The target was molybdopterin converting factor subunit 1 from Rhodoblastus acidophilus.

Target sequence: MKIVYFASLRERLGLSEEEISLPPEARTVADVIAFLAKRDEIYEDVFSSGIFRAALDKQHAKPETSIAGVREIAFFPPMTGG

Starting antibody Fv, numbered sequentially along each chain: VH: QVQLVQSGPEVKKPGTSMKISCKASGFTSNLRVIQWVRQARGQRLEWIGWIRTLLGTTNYAQKFQERVTITRDMSTSTAYMELSSLRSEDTAVYYCAAKDLSNLGRIYWGQGTLVTVSS VL: DIQMTQSPSSLSASVGDRVTITCRASQSVKYFLNWYQQKPGRAPKLLIYAADNLASGVPSRFSGSGSGTDFTLTISSLQPEDFATYYCQQGGSGTYTFGQGTKLEIK

Folding the sequences together gives this model.
């Protein structure tokens, strides 16, 4: 699965994209967030804030949304008014 | 397969500086954090600092803050650790280690570099 | 910098024993705690990452637990190759402090 980082997330993590292999029990966007947050202190700080949005194959998604069959997840900050 | 190869052993006089290299080879694109660790003979492991390779940001243990500089050259996949104002208690084996962000269950270690500080 | 205290500093045990080593941080490191095995003349080997995750190629007799300030490494049935020095290392504070080590010797 491909992860893409935009704007402040890209700046804080120091990369624009990466490939990951999720454990088979990972089923939702929230599971991906938890997996990424365990990597190190910087990932934990970024993904524990809750101040970001996700998109699955370029469609906005909530934390409970299924990742079955998904090729790409993008994370980005909320737009204006967000 | 990823390998970390460090520069060779050094013998230094007190008050001088030393600089160790750590060159990564193999599939190195996922090596995002390089740390430096030392161990004097018969002593515990001691963390010196890390560098985040893409941003070049560093953090050091307080003990070394005034004397250590960690850098990297992305074009050669090489990290460096320089320690100044050497003392006899800086005699140790120095290791670099790299975290693989594609598999957190793996850490790659250099072979170690013996630095001897004696008058 | 965070201080890491391991207990015990050394212990003797027999093959087949259950062994428990503890590590305490001076402040919370959340779950960012690694365990390493080191044999003389060698670089450390990662056993456990993020408190309770088994590293690649490590036998299942090794396990980790804990979060915050108190962590435990357990070896469920000690094997001859497990006699070594064990270290914890925290990564939850922006620094990567090691504990002082626990030397595990054959009885």
């Amino acid at each position: 699965m491909k992860i893409v980082y935009f704007a402040s997330l890209r700046e804080r993590l120091g990369l624009s994209e990466e490939e990951i292999s999720l454990p088979p029990e990972a089923r939702t966007v929230a599971d991906v967030i938890a997996f990424l947050a365990k990597r190190d202190e910087i990932y934990e700080d970024v993904f524990s804030s809750g101040i970001f949005r996700a998109a699955l194959d370029k469609q906005h998604a909530k934390p409970e949304t299924s990742i079955a069959g998904v090729r790409e997840i993008a994370f980005f900050p909320p737009m204006t008014g967000g | 397969q990823v390998q970390l190869v460090q520069s060779g052993p050094e013998v230094k006089k007190p008050g001088t500086s030393m600089k160790i290299s750590c060159k990564a080879s193999g599939f190195t694109s996922n090596l995002r954090v390089i740390q430096w660790v030392r161990q004097a003979r018969g002593q515990r492991l001691e963390w010196i600092g890390w560098i985040r390779t893409l941003l070049g940001t560093t953090n050091y243990a307080q003990k070394f803050q005034e004397r250590v500089t960690i850098t990297r050259d992305m074009s050669t996949s090489t990290a460096y650790m320089e320690l100044s104002s050497l003392r006899s208690e800086d005699t140790a084996v120095y290791y670099c280690a790299a975290k693989d962000l594609s598999n957190l269950g793996r850490i790659y270690w250099g072979q170690g570099t013996l630095v001897t500080v004696s008058s | 910098d965070i201080q890491m205290t391991q207990s015990p500093s050394s212990l003797s045990a027999s093959v087949g024993d259950r062994v428990t080593i503890t590590c305490r941080a001076s402040q919370s490191v959340k779950y960012f705690l690694n365990w390493y095995q080191q044999k003389p003349g060698r670089a450390p080997k990662l056993l456990i990452y993020a408190a309770d995750n088994l590293a690649s190629g490590v036998p299942s007799r090794f396990s980790g637990s804990g979060s915050g300030t108190d962590f435990t490494l357990t070896i469920s049935s000690l094997q001859p190759e497990d006699f070594a020095t064990y270290y914890c290392q925290q990564g939850g504070s922006g620094t990567y402090t090691f504990g002082q080590g626990t030397k595990l010797e054959i009885k």

All structures and binding effects described here were predicted by computation, and none was measured.

The first step, VH R52->Y, gave a predicted loss. In the starting design this CDR-H2 arginine formed a salt bridge with target D40 and lay against target I42. Tyrosine removed the charge and set a polar hydroxyl on a rigid ring, but the variant could not be placed reliably, so the cause remained open. The starting design stayed as the parent sequence.

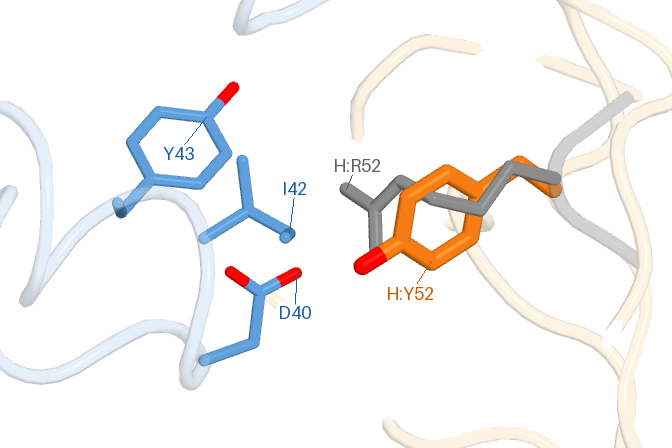
VH R52->Y near target D40, I42 and Y43, with the old side chain in gray, the new one in orange and target residues in blue. These views use one predicted model apiece and draw its polar contacts as dashes; the description keeps to bonds found in a majority of the models.

Predicted affinity fell with VL G94->E, and the edit was dropped. The CDR-L3 glycine had hydrogen-bonded through its backbone to target E41. No dependable model of the new complex emerged, although a carboxylate introduced beside another would be expected to repel it.

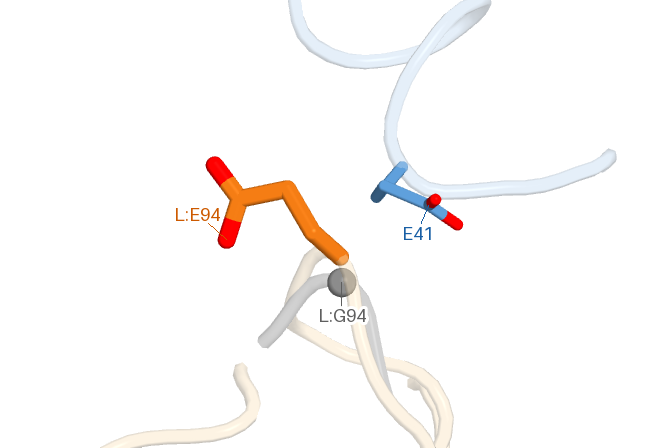
VL G94->E beside target E41.

VH R52->K and VL G92->P together were predicted to be severely damaging and were discarded. Lysine kept the charge that had paired with target D40, but with a shorter reach and no flat guanidinium group. Proline restricted the CDR-L3 backbone where glycine had only grazed target E41. The binding mode became uncertain, and the loss could not be assigned to either edit.

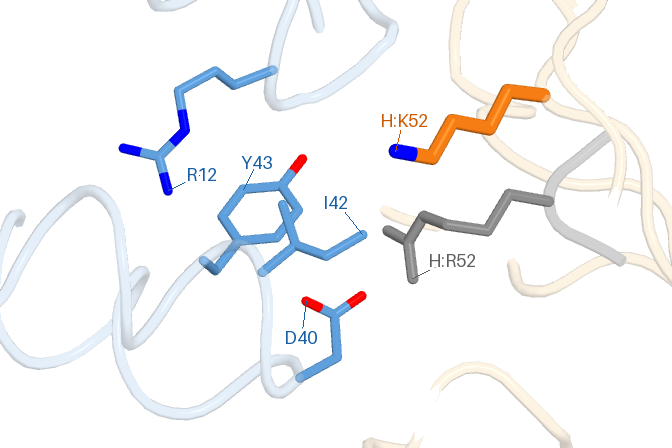
VH R52->K with target R12, D40, I42 and Y43.

With VL G92->V alone, the modelled interface deteriorated, and glycine was retained. Its marginal contact with target E41 offered little explanation, and the variant had no well-defined placement. Glycine may have mattered for loop shape, since it permits backbone angles that a branched residue resists.

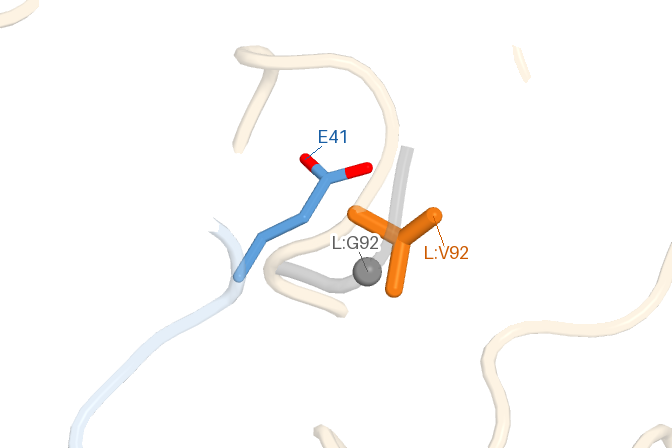
VL G92->V near target E41.

The next step, VL K30->L, brought a large predicted loss and was rejected. This CDR-L1 lysine had rested against target E44 and formed a salt bridge with it. Leucine could supply hydrocarbon surface but no countercharge. Although the variant's contacts were unresolved, the result suggested that the ion pair was an important part of recognition.

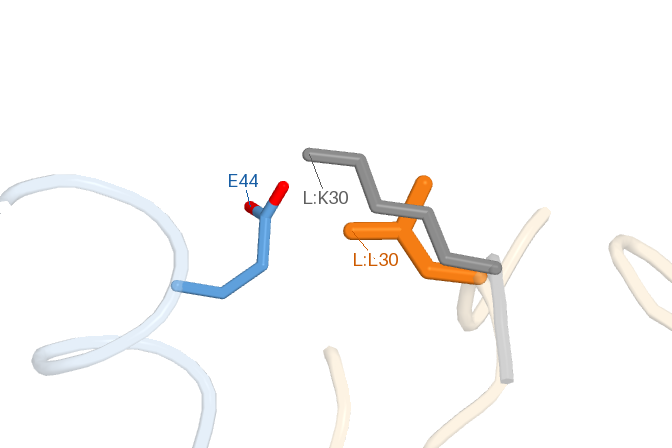
VL K30->L opposite target E44.

Predicted affinity dropped sharply when VH R52->P was combined with VH L104->M, and neither was kept. Proline could not reproduce the arginine's contacts with target D40 and I42 and may have distorted CDR-H2. Methionine put a more flexible chain where the CDR-H3 leucine had leaned on target R39. The complex was too uncertain to show which mattered more.

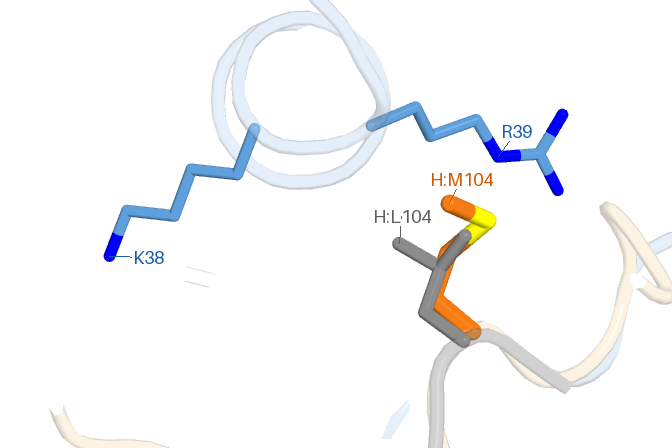
VH L104->M near target K38 and R39.

Pairing VH L104->K with VL F32->M was predicted to be highly damaging, leaving the parent sequence unchanged. The lysine brought a positive charge to a position that had faced target R39. The methionine replaced a CDR-L1 ring that had spanned target K38, D40, E41 and E44. Repulsion and lost packing were both plausible, but no trustworthy structure distinguished them.

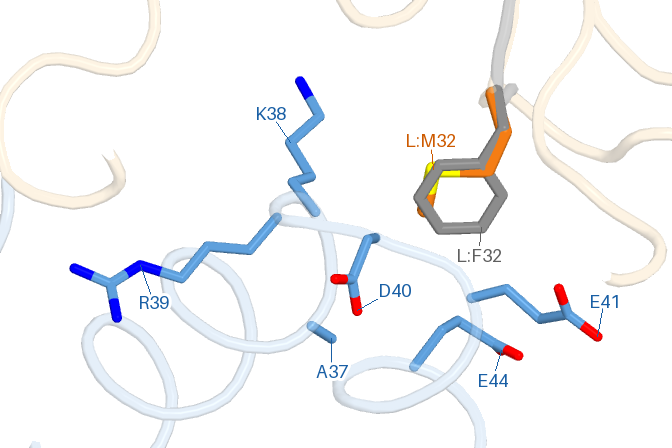
VL F32->M, with the variant laid onto the earlier design's pose, among target A37, K38, R39, D40, E41 and E44.

VH L104->I together with VL G94->R produced a predicted gain. Where leucine had contacted target R39, isoleucine reached K38 as well; the long aliphatic stems of such basic residues can serve as packing surfaces. VL R94 exchanged the glycine's backbone hydrogen bond for a salt bridge with target E41 and also lay against target I42. A benefit from this positive charge would agree with the earlier loss on glutamate, though neither edit was tested alone. Both entered the parent sequence.

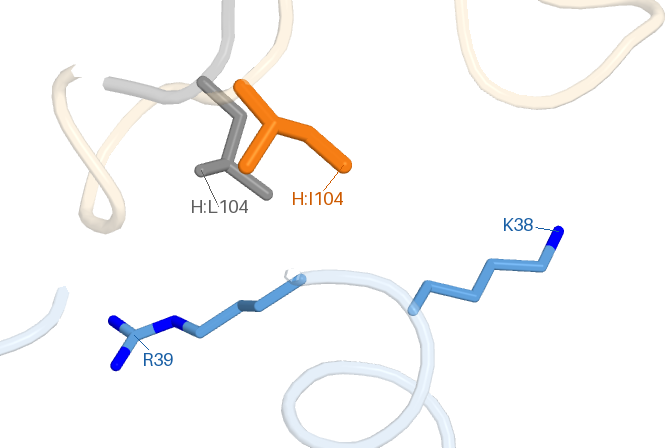
VH L104->I against target K38 and R39.

On this new background, VH R52->Y caused a large predicted loss and was again discarded. The arginine had still been contacting target D40 and I42, and the tyrosine variant again lacked a reliable placement. The edits in the two CDR3 loops had evidently not made this replacement acceptable.

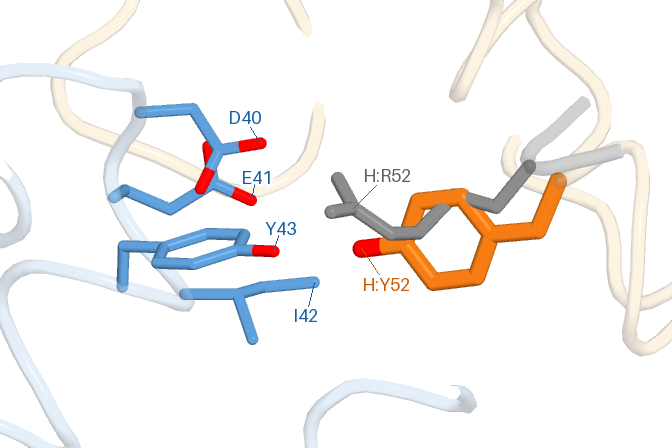
VH R52->Y, with the variant laid onto the earlier design's pose, near target D40, E41, I42 and Y43.

The modelled interface deteriorated after VL Y31->M and VL F32->W, so the pair was set aside. VL Y31 had hydrogen-bonded to the backbone of target A37 and lain along K38, whereas methionine merely brushed target E44. The tryptophan kept target D40, E41 and E44 but traded K38 for R39. VH L101 lost its packing against target R39, and VL K30 its packing against target E44. VH R32 gained a salt bridge to target E18 while approaching the like-charged R39, and VH L55 gained a backbone hydrogen bond to target G14. These additions apparently did not compensate for the loosened hold around target K38.

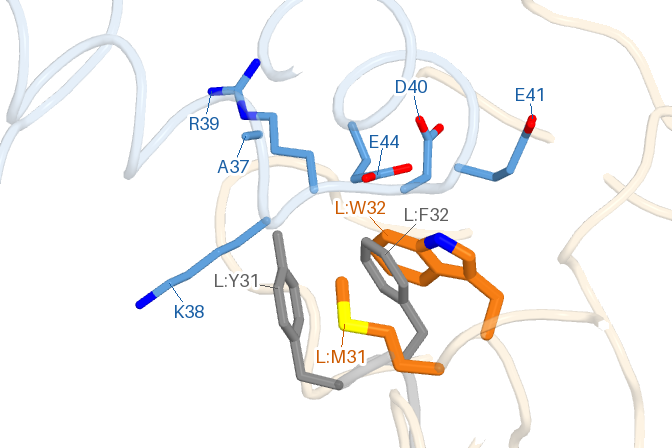
VL F32->W and VL Y31->M with target A37, K38, R39, D40, E41 and E44.

For VH S102->Y, predicted affinity fell steeply, and serine stayed. The small CDR-H3 residue had made only glancing contact with target R39. A bulky ring may have crowded the interface or disturbed the loop, but the variant's position was too doubtful to confirm either.

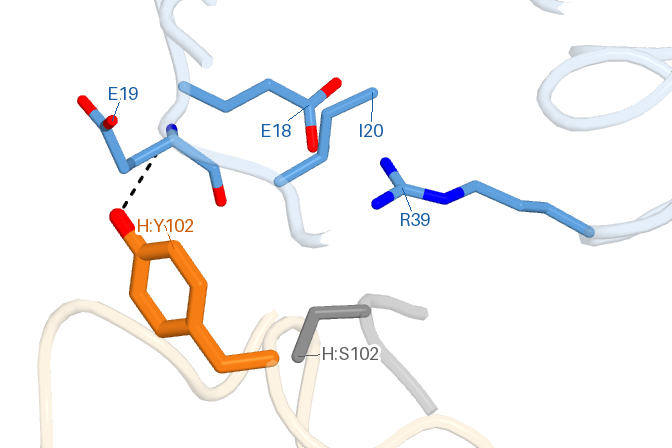
VH S102->Y near target E18, E19, I20 and R39.

VL F32->Y was predicted to be very damaging and was not adopted. It added only a hydroxyl to the ring seated among target K38, D40, E41 and E44, yet no convincing complex was obtained. One reading was that this snug site had neither room nor a suitable partner for the extra group. Phenylalanine was probably a close fit in both size and shape.

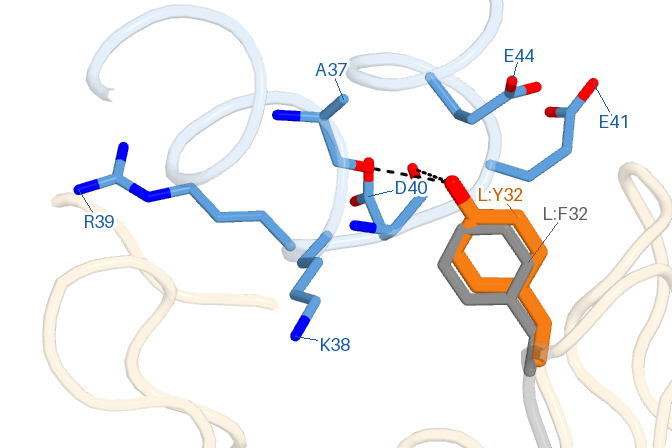
VL F32->Y among target A37, K38, R39, D40, E41 and E44.

A predicted loss followed VL G91->L, which was likewise left out. Leucine, like glycine, scarcely reached target E41, and the differences appeared elsewhere. VH K99 lost its hydrogen bond to the backbone of target R39. VH R52 gained a salt bridge with target E41, and VH R32 gained one with target E18 while drawing near the positive R39. The added bulk seemed to shift the interface, and the new ion pairs did not make up for it.

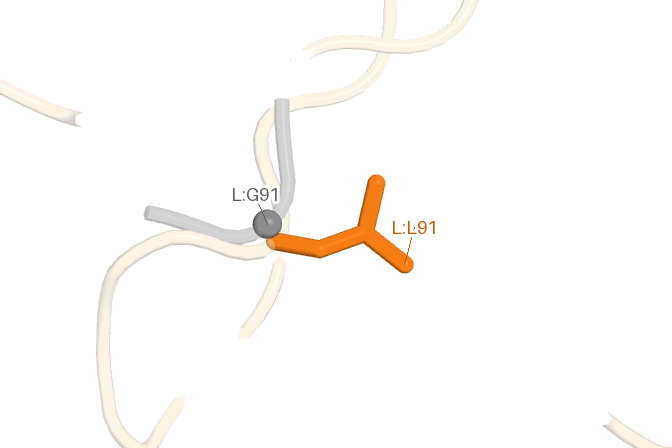
VL G91->L, with no target residue close enough to be drawn.

Combining VH L55->F with VL G92->N made the modelled interface deteriorate markedly, and both edits were abandoned. The CDR-H2 leucine had sat against target G14, where a rigid ring might fit less well. Asparagine replaced the glycine near target E41 that valine had already failed to improve on. Without a credible structure, their contributions could not be separated.

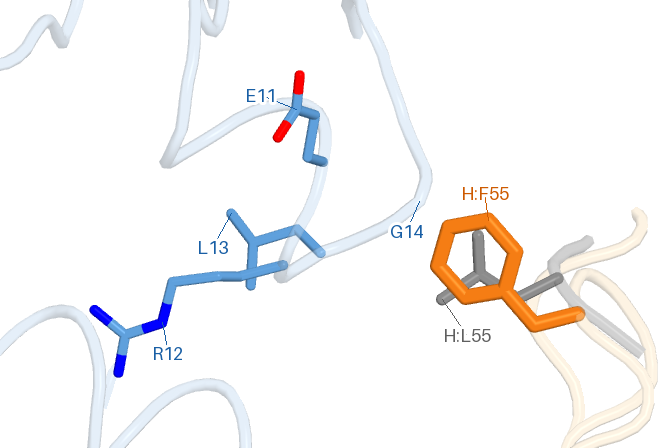
VH L55->F near target E11, R12, L13 and G14.

VH R32->A was predicted to be tolerated, with essentially no change. The CDR-H1 arginine had only skimmed target L15, E18 and Y43. Alanine made no persistent contact, while the neighboring VH L31 settled against target L15. The arginine therefore seemed to contribute little, but with no advantage to the edit, the parent sequence retained it.

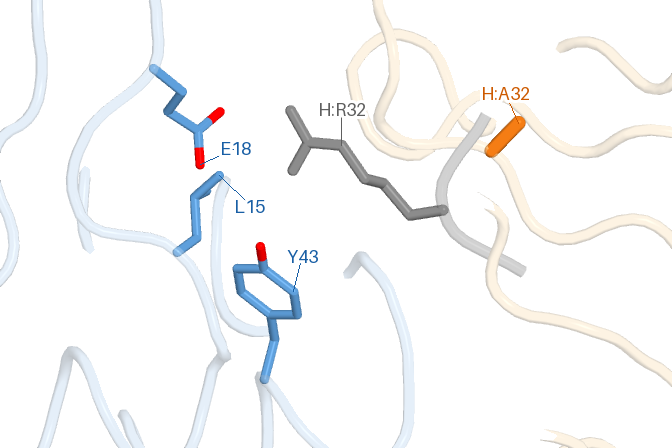
VH R32->A near target L15, E18 and Y43.

Predicted affinity rose with VH L31->N. The leucine had held no steady contact in the parent sequence, whereas asparagine formed a hydrogen bond with target Y43. New packing also appeared between VH L55 and target L13, VH L101 and target D40, and VL A50 and target K38. A short amide able to pair with the tyrosine apparently helped seat both chains more closely. The edit was carried forward.

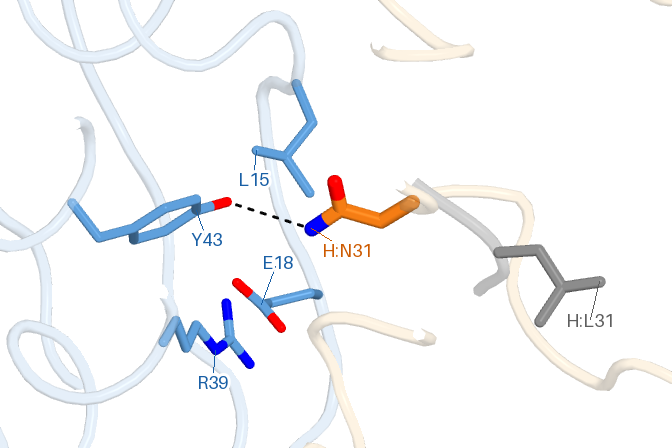
VH L31->N, with the old binder laid onto the new pose, near target L15, E18, R39 and Y43.

The following step, VH R52->F, was predicted to be advantageous and joined the parent sequence. Phenylalanine gave up the salt bridge with target D40, kept I42 and added L13, forming a hydrophobic cluster. Meanwhile, VH K99 took up a salt bridge with target D40, so that charge still had a partner. VH L55 moved from target L13 to R12, VH L101 lost its packing on target R39, and VL Y31 switched its hydrogen bond from the target A37 backbone to E44. Tyrosine's earlier losses could reflect the cost of burying a hydroxyl here, although it was never tried with VH N31 present.

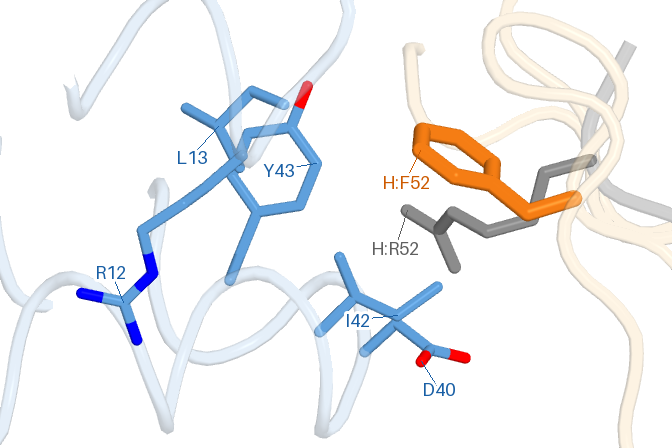
VH R52->F among target R12, L13, D40, I42 and Y43.

VH L55->G led to a predicted loss and was not retained. Leucine had covered target R12 and G14, while glycine barely reached G14 and L15. VH N31 shifted its hydrogen bond from target Y43 to E18, VH F52 traded target L13 for D40, and VH L54 traded target G14 for E18. The leucine side chain thus appeared to keep its neighbors aligned with their partners.

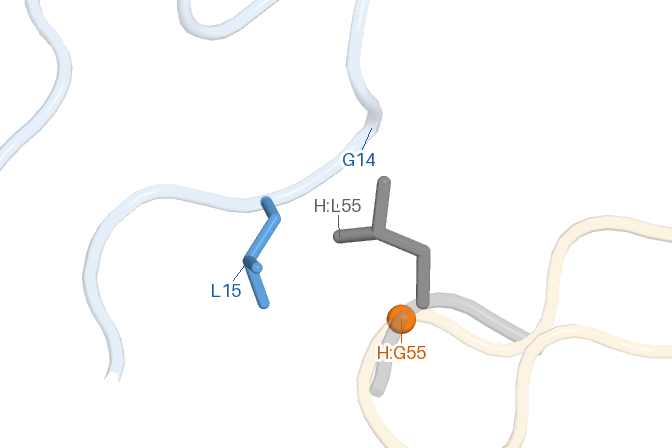
VH L55->G, with the old binder laid onto the new pose, beside target G14 and L15.

The best design carried VH L31->N, VH R52->F, VH L104->I and VL G94->R. It showed a large predicted gain over the start, and its interface was modelled with confidence.

Final sequence: VH: QVQLVQSGPEVKKPGTSMKISCKASGFTSNNRVIQWVRQARGQRLEWIGWIFTLLGTTNYAQKFQERVTITRDMSTSTAYMELSSLRSEDTAVYYCAAKDLSNIGRIYWGQGTLVTVSS VL: DIQMTQSPSSLSASVGDRVTITCRASQSVKYFLNWYQQKPGRAPKLLIYAADNLASGVPSRFSGSGSGTDFTLTISSLQPEDFATYYCQQGGSRTYTFGQGTKLEIK

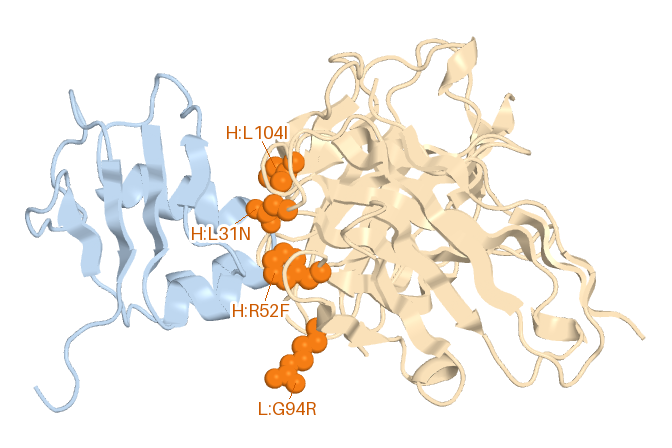
The whole final complex, with the target in pale blue, the binder in pale orange and the side chains that differ from the start as orange spheres.

Overall, the predictions favored a binder that met the target's K38 to E44 stretch with both complementary charge and close packing. VH K99 and VL Y96 supplied a salt bridge and a hydrogen bond, respectively, to target D40, while VL K30 and VL Y31 did the same for target E44. VH K99 and VH L101 also hydrogen-bonded with target R39. Phenylalanine was preferred at VL 32, an aliphatic residue at VH 104 against target K38 and R39, and a small amide at VH 31 facing target Y43. Arginine at VL 94 was favored only as part of a pair, and its salt bridge to target E41 was not among the final model's main contacts.

Beside that charged stretch, the predictions favored nonpolar cover: VH W50 on target I42, VH F52 on L13 and I42, and leucines at VH 54 and 55 over target R12, G14 and L15. They disfavored an acid at VL 94, removal of the VL 30 charge or the VH 55 side chain, and tyrosine at VL 32 or, in the backgrounds tried, VH 52. Added bulk was also disfavored at VL G91, VL G92 and VH S102, which hardly contacted the target but seemed to need to stay small.